# Side-chain swaps in a minibinder against a Micrococcaceae DAGKc domain-containing protein

Target sequence: MSGAEFGGTVLLLVNPTSGRGRSMKLLPRTVAALEAAGFTPAVVITDNLADATEHARAAEAGSLIAVLGGDGFLGATAAGARDSGAVLLPLAGGRGNDTVRRLGLELDPVKAIENLALLKSRELDLGLVNGRPYLGVANVGFDGLANEYGNSARLNLGPFVYLYGGLRAFLEWKNVTFTVSVDGKATIFPGWLVAVGNVGQYGGGLRICPLALVDDGLLDVVSLGRASILGVAAMFLRSYRGSHLGQRNISFSRGNTVTISASKPLNIYADGEMAGPLPAVLEVAPAAVKVLVPESSPVLR

Starting binder sequence: SEEERRRERKERIAELAFEIGVLLFTRIEENGETPEVRELFDEYERIDDYYEDRLEDDDDDDDDFLDELLERLEKLFAKIRR

Predicted complex (target, then binder):
């Protein structure tokens, strides 16, 4: 279904805290752009991620939801839209906006709306972490710990929050052995992290799963085994270009079902939100949510 | 002690890895991947390959190795800052 075939009332969900208020600053221009495109926007400023999920769940099947926020907000909205059959228009209102970037959508919400006729509705896969939907990346290990330290330092370095927190996390990292099973094939390795990508980008430009497709019914699994601290940093730098899969001790595979456990207590994150402790079971939910994307999107088959 | 000095060298190596990474990423964000930036990143990768080779052989605690690694990282750090 082409984006040009939508009209009338459009639900505009807004995360007021996305991008340290960026979504709220963009809201007037976003509303104006929707009106100029012939829509009547019904603006909802959500209280939290669960509120976004419930509004999307309550929407009519086939209706359009414009989603102004960051990656976590988009993921929460996608979870609800999976149940309702609503169609999502992602609008970049956060800091990283990794899903918008990876899908090939305009980063300026006004331009995204102006280009609506160039978009088509596609059914995208979702990942599930113990049944909880995510759209971007689920991750566990050093990157989660580095993010926690970066956040506690109250630094606003964008994608470098992982690198800044990395030294602090390195001093506390010890002897983590991961057990990862992909479709029943288990591997055990000493390592730094495991990432399970659907869209496959996080951290404001880090294409951790650079080969991920959102319509192939598969999750991409990338792990970093034994490495020096230079190797860890190099992986993140290379992932900006998606070139880290050739690096030493990087493992790559694909599957429908992934299980992760570790020799040390760790929490898994999904779309930037804590999703609970290991062990975790991850599954693909194929063709789970309808999203307006360009035909040229790099993450479509 | 010698063990304490070795530990301090390893901690400095980790600090340099972080700082170099931040500077290279900042350059990429500001200027894109210019040939200069690509060469700096390639140099970082060569230093990492050297470290990884020694780590794989469990030969990464040699004082001469750690001093050489530090020297190369310090030179790269200084080059990036200029």
């Amino acid at each position: 279904m082409s984006g040009a075939e939508f009209g009338g009332t459009v639900l505009l969900l807004v995360n007021p805290t996305s991008g340290r208020g960026r979504s709220m600053k963009l809201l007037p221009r976003t509303v104006a752009a929707l009106e100029a495109a012939g829509f009547t926007p019904a603006v909802v400023i959500t209280d939290n991620l669960a509120d976004a999920t419930e509004h999307a769940r309550a929407a009519e099947a086939g209706s359009l939801i414009a989603v102004l926020g960051g990656d976590g907000f988009l993921g929460a909205t996608a979870a609800g839209a999976r149940d309702s059959g609503a169609v999502l228009l992602p609008l970049a209102g956060g800091r990283g906006n990794d899903t918008v970037r990876r899908l090939g959508l305009e980063l300026d919400p006004v331009k995204a709306i102006e280009n609506l006729a160039l978009l088509k509705s596609r059914e995208l896969d979702l990942g599930l972490v113990n049944g909880r939907p995510y759209l971007g990346v689920a991750n566990v290990g050093f990157d989660g710990l580095a993010n926690e330290y970066g956040n506690s330092a109250r630094l606003n370095l964008g994608p470098f929050v992982y690198l800044y927190g990395g030294l602090r996390a390195f001093l506390e990292w010890k002897n983590v052995t991961f057990t990862v099973s992909v479709d029943g094939k288990a591997t055990i390795f000493p390592g730094w992290l495991v990432a399970v990508g659907n869209v496959g980008q996080y951290g404001g430009g880090l294409r951790i799963c650079p080969l991920a497709l959102v319509d192939d019914g598969l999750l991409d699994v990338v792990s970093l085994g034994r490495a020096s601290i230079l190797g860890v940093a190099a992986m993140f730098l290379r992932s900006y270009r998606g070139s880290h899969l050739g690096q030493r001790n990087i493992s790559f595979s694909r599957g429908n079902t992934v299980t992760i456990s570790a020799s040390k207590p760790l929490n898994i994150y999904a779309d930037g939100e804590m999703a609970g402790p290991l062990p975790a079971v991850l599954e693909v939910a194929p063709a789970a949510v309808k999203v307006l994307v360009p035909e040229s999107s790099p993450v479509l088959r | 002690s010698e063990e304490e000095r070795r530990r301090e060298r390893k901690e400095r190596i980790a600090e340099l890895a972080f700082e170099i990474g931040v500077l290279l990423f900042t350059r990429i964000e500001e200027n894109g991947e210019t040939p200069e930036v690509r060469e700096l990143f390639d140099e970082y990768e060569r230093i990492d390959d050297y470290y990884e080779d020694r780590l794989e052989d469990d030969d990464d605690d040699d004082d001469d190795f750690l001093d050489e690694l530090l020297e190369r990282l310090e030179k790269l750090f200084a080059k990036i800052r200029r």

The target is a DAGKc domain-containing protein from Micrococcaceae, and the binder is a helical protein of 82 residues. The site includes a hydrophobic, largely helical patch formed by target Phe160, Leu163, Leu167, Phe170, Leu230 and Leu237. Beside it lie the target's Ser228, Arg238, Arg241 and Arg248. Binder helix 1 covers much of the patch, while helix 2 runs across Leu230 and toward the arginines.

All structures and changes in binding described here come from computation, not experiment. Each candidate is built on the best design so far and compared with it.

## Helix 1 and the hydrophobic patch

The first candidate is V22S+D49A. Binder Val22 rests on target Phe160, and binder Asp49 grazes target Arg248. Binding-wise, the variant is predicted to be essentially unchanged, and the starting design stays. Ser22 only brushes target Leu157, and Ala49 has no lasting contact, suggesting that neither original contact is essential here.

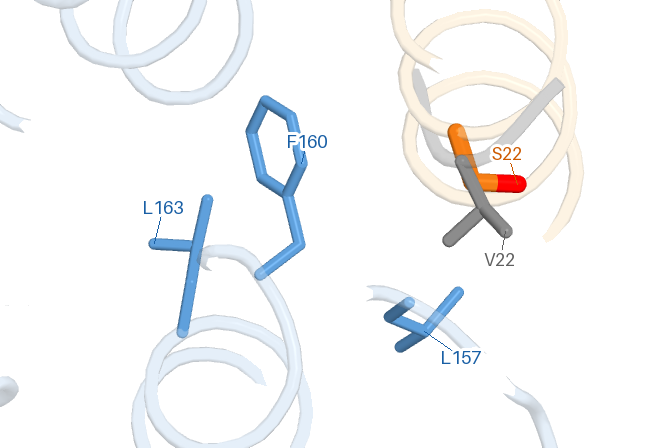
V22S near target Leu157, Phe160 and Leu163, with the old side chain gray, the new one orange and target residues blue, as in all close-ups. These views use one predicted model apiece and draw its polar contacts as dashes; the text counts only contacts that most of the models share.

K10L+G21V alters two helix 1 positions. Binder Lys10 has no consistent target contact, and Gly21 sits just within reach of target Phe160, Leu163 and Leu237. Predicted binding goes up, and both swaps are carried forward. Val21 now nestles against target Ala233 and Leu237, while Leu10 lightly meets Phe170. Binder Glu11 and Val22 also gain contacts with target Leu171 and Pro159, respectively. Valine plausibly fills a hydrophobic gap left by glycine, although the swaps cannot be credited separately.

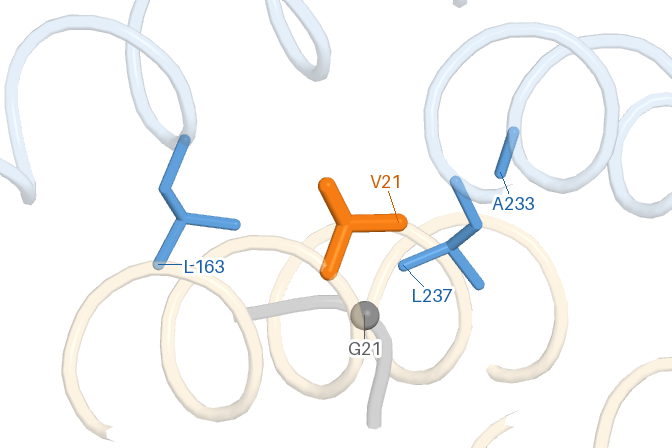
G21V beside target Leu163, Ala233 and Leu237.

In F25L+L55E, the residues replaced are binder Phe25, which lies against target Leu237 and Tyr240, and Leu55, which touches target Ser228. It seems from the prediction that the pair is highly unfavorable to binding, and it is dropped. No reliable complex emerges. Losing aromatic surface at position 25 or adding charge at 55 could be responsible.

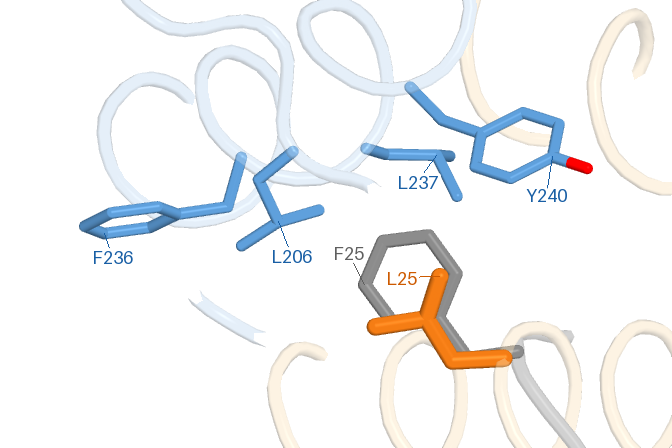
F25L among target Leu206, Phe236, Leu237 and Tyr240.

## Helix 2 across target Leu230 and its neighbors

F41M replaces a binder ring that contacts target Leu237 and Arg241. Predicted binding by this variant resembles that of the best design so far, so Phe41 stays. Met41 keeps the Leu237 contact but not the one with Arg241, and several helix 1 contacts shift. An aromatic ring appears unnecessary here.

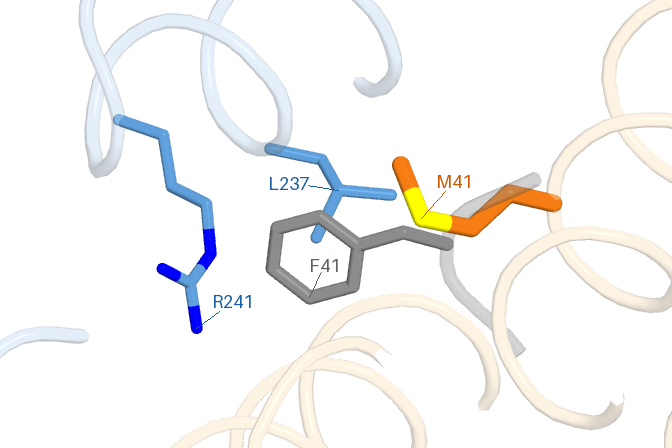
F41M beside target Leu237 and Arg241.

Next comes I13F+Y44F. Binder Ile13 skims target Ile229 and Leu230. Binder Tyr44 hydrogen-bonds to the backbone of target Leu230 and leans on Leu230, Ala234 and Leu237. In the computational screen, the pair is predicted to weaken binding and is not kept. Phe13 remains marginal, while Phe44 retains hydrophobic contacts but has no hydroxyl for the hydrogen bond. That loss is a likely cause, though Phe13 may contribute.

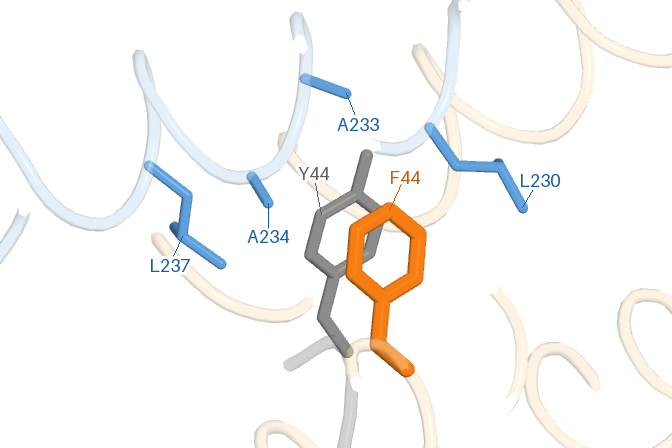
Y44F beside target Leu230, Ala233, Ala234 and Leu237.

E45K+E52T changes two binder glutamates. Glu45 forms salt bridges with target Arg238 and Arg241. Glu52 hydrogen-bonds to the side chain and backbone of target Ser228 and also touches Ala227 and Arg248. With these swaps, the binder is expected to grip the target far worse, and both are discarded. The variant cannot be placed with confidence. Lysine would bring positive charge toward arginines, and threonine may be too short to reach Ser228; either could explain the result.

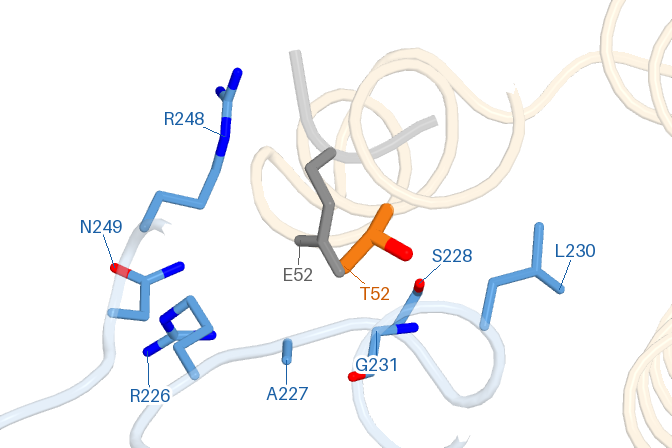
E52T near target Ala227, Ser228 and Arg248, with the variant laid onto the earlier design's pose.

Y44L alone replaces the binder tyrosine that bonds to the target Leu230 backbone and covers Ala234 and Leu237. Binding-wise, the modelled variant is severely impaired, and Tyr44 stays. Its position on the target becomes uncertain. Leucine lacks both ring and hydroxyl, so this result and the milder loss in the Y44F candidate suggest that both features are useful.

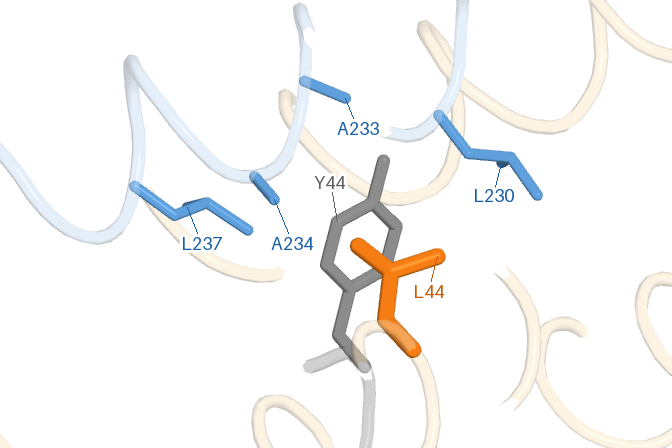
Y44L beside target Leu230, Ala233, Ala234 and Leu237.

## Along helix 1, from target Leu171 to Tyr240

F18K+I28V replaces binder Phe18, set against target Phe142, Gly166 and Ile229, and binder Ile28, which contacts target Tyr240. Predicted binding falls sharply, and the pair is set aside. No dependable binding geometry is found. Burying a lysine in the hydrophobic patch would probably be costly, but the shorter Val28 may share the blame.

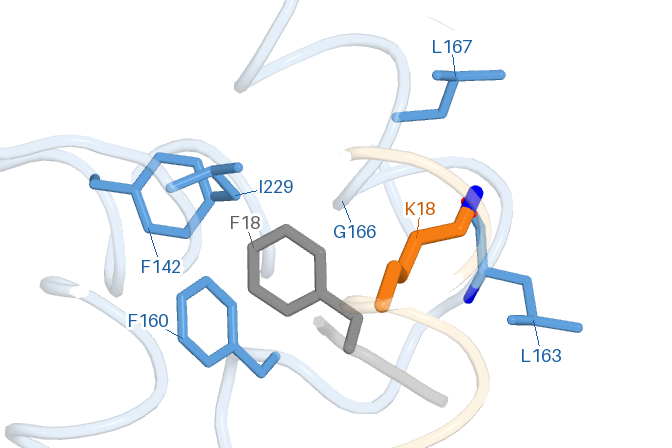
F18K among target Phe142, Leu163, Gly166, Leu167 and Ile229.

E11V changes a binder glutamate that lies against target Leu171. The prediction suggests that this swap is strongly unfavorable to binding, so Glu11 remains. Val11 still touches Leu171. Elsewhere, binder Leu69 reaches target Leu230, and binder Glu52 loses target Ala227. These small shifts do not explain so large a drop.

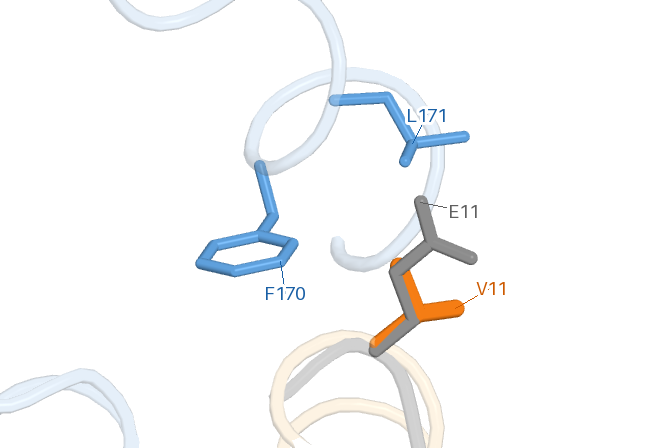
E11V near target Phe170 and Leu171.

In E15M+V21F, binder Glu15 starts out against target Leu167, and Val21 against target Ala233 and Leu237. Computed binding by the variant trails far behind that of the best design so far, and neither swap is adopted. Met15 keeps the Leu167 contact, while Phe21 meets target Phe236 and Leu237. Binder Glu11, Phe18 and Val22 each lose contact with a target neighbor. The ring may be too bulky and displace helix 1, though an effect of Met15 cannot be excluded.

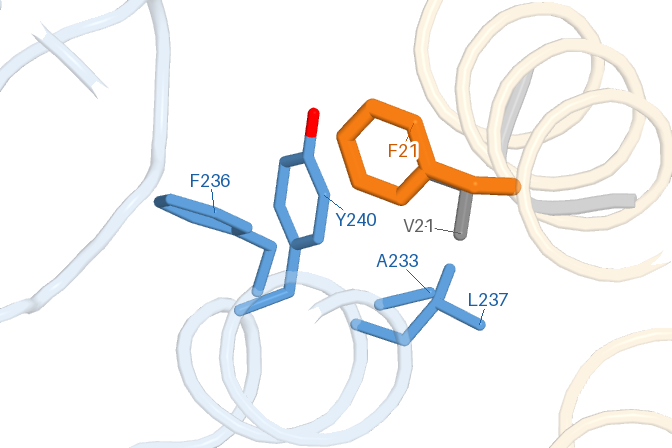
V21F among target Ala233, Phe236, Leu237 and Tyr240.

## The rim of the site

E45D shortens the binder side chain that pairs with target Arg238 and Arg241. This swap is predicted to strengthen binding and joins the best design so far. Asp45 retains only the Arg238 salt bridge, and binder Phe18 shifts from target Phe142 and Gly166 to Leu167. The contacts offer no clear explanation, though a shorter acid may lose less flexibility on binding.

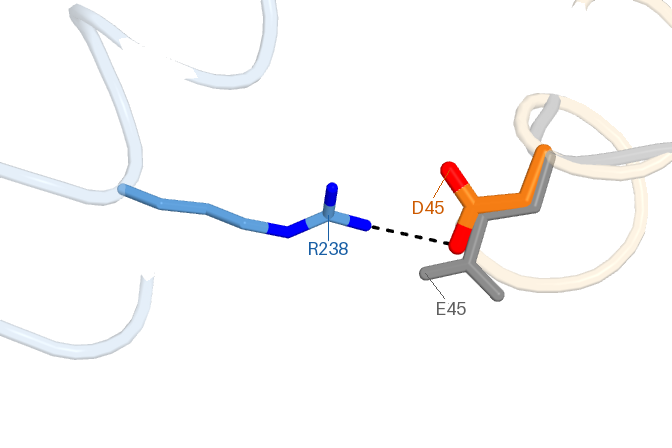
E45D beside target Arg238, with the old binder laid onto the new pose.

T26E+F41L involves binder Thr26, which has no persistent target contact, and Phe41, which by now only grazes target Leu237 and Arg238. With this pair, the binder is predicted to grip the target better, and both swaps are kept. Glu26 reaches target Phe160, presumably through the nonpolar part of its side chain, while Leu41 stays peripheral. The added contact may help, but neither swap is tested alone.

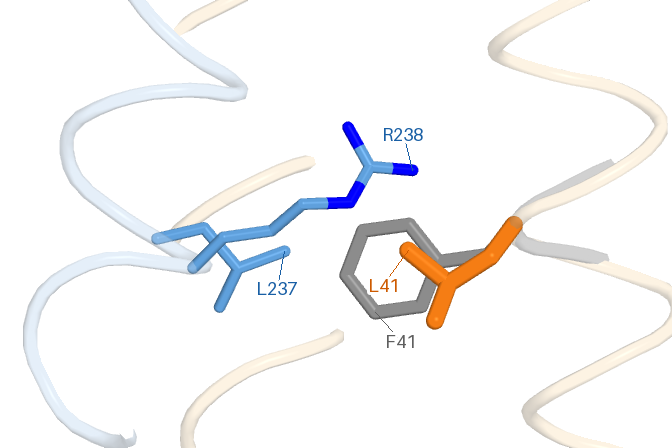
F41L near target Leu237 and Arg238.

D45Q+Y51N replaces binder Asp45, the partner of target Arg238, and binder Tyr51, which covers target Ser228 and Leu230. Binding-wise, the variant is predicted to be greatly impaired, and it is not retained. Gln45 hydrogen-bonds to Arg238 and Asn51 to Ser228. However, binder Ile47 loses target Leu230, and binder Glu56 loses its salt bridge with target Arg248. The new hydrogen bonds apparently do not compensate for the lost charge, the lost ring, or both.

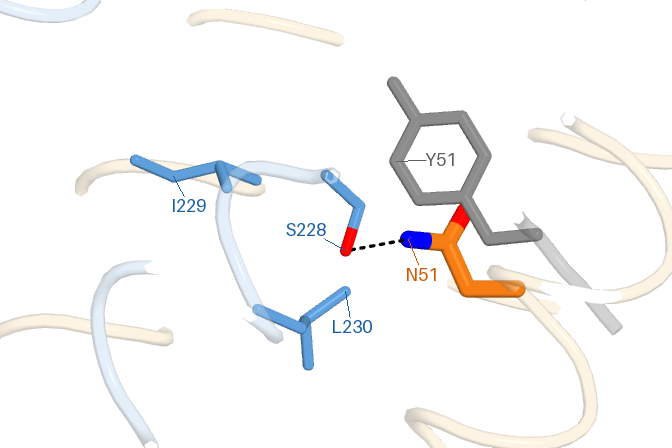
Y51N beside target Ser228, Ile229 and Leu230.

D53M removes a binder acid that forms a salt bridge with target Arg248. Predicted binding is about flat, so Asp53 stays. Met53 makes no stable contact, and binder Glu52 and Glu56 also lose contacts with Arg248, while binder Arg7 gains a salt bridge with target Glu172. Either the Arg248 pairings add little, or the new bridge offsets them.

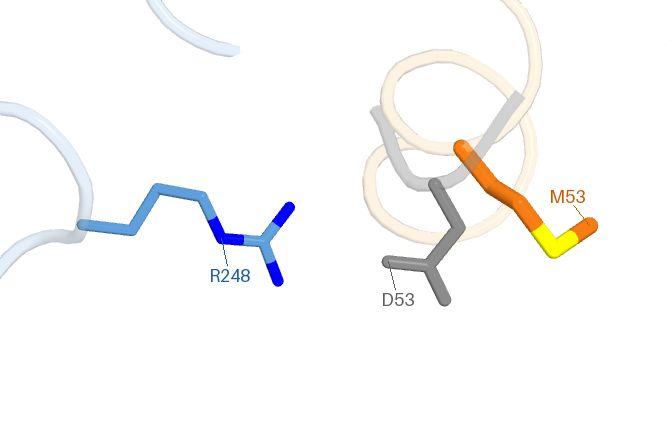
D53M near target Arg248.

## What the target favors

The best design overall carries K10L+G21V+T26E+F41L+E45D. It has a confidently modelled interface and is predicted to bind far better than the starting design.

Final binder sequence: SEEERRRERLERIAELAFEIVVLLFERIEENGETPEVRELLDEYDRIDDYYEDRLEDDDDDDDDFLDELLERLEKLFAKIRR

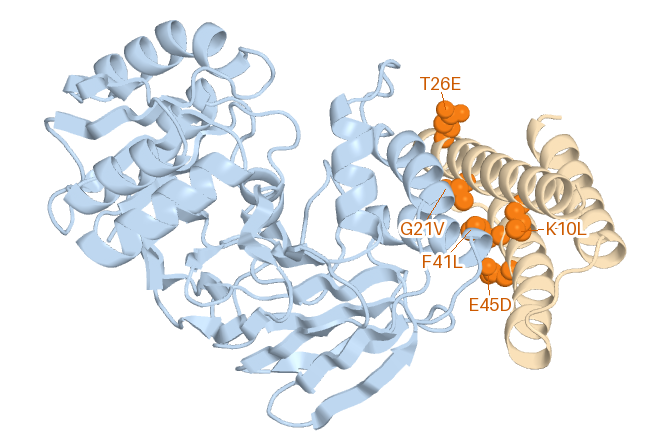
The final complex, with the target pale blue, the binder pale orange and side chains that differ from the start as orange spheres.

On binder helix 1, the predictions favor well-fitted hydrophobic side chains: Phe18 near target Leu163, a compact Val21 against Ala233 and Leu237, and Phe25 against Leu237 and Tyr240. On helix 2, they favor Tyr44 and Tyr51 around target Leu230, with the Tyr44 hydroxyl bonding to its backbone. They also favor an acid at binder position 45, preferably aspartate, facing target Arg238, and Glu52 reaching target Ser228. Binder positions 22, 41, 49 and 53 appear more tolerant.

The clearest swaps to avoid are Y44L and E11V, each predicted to be very damaging alone. Paired swaps also argue against lysine at 18, a large ring at 21, loss of the rings at 25 or 51, and loss of the acids at 45 or 52, although their individual effects remain inferred.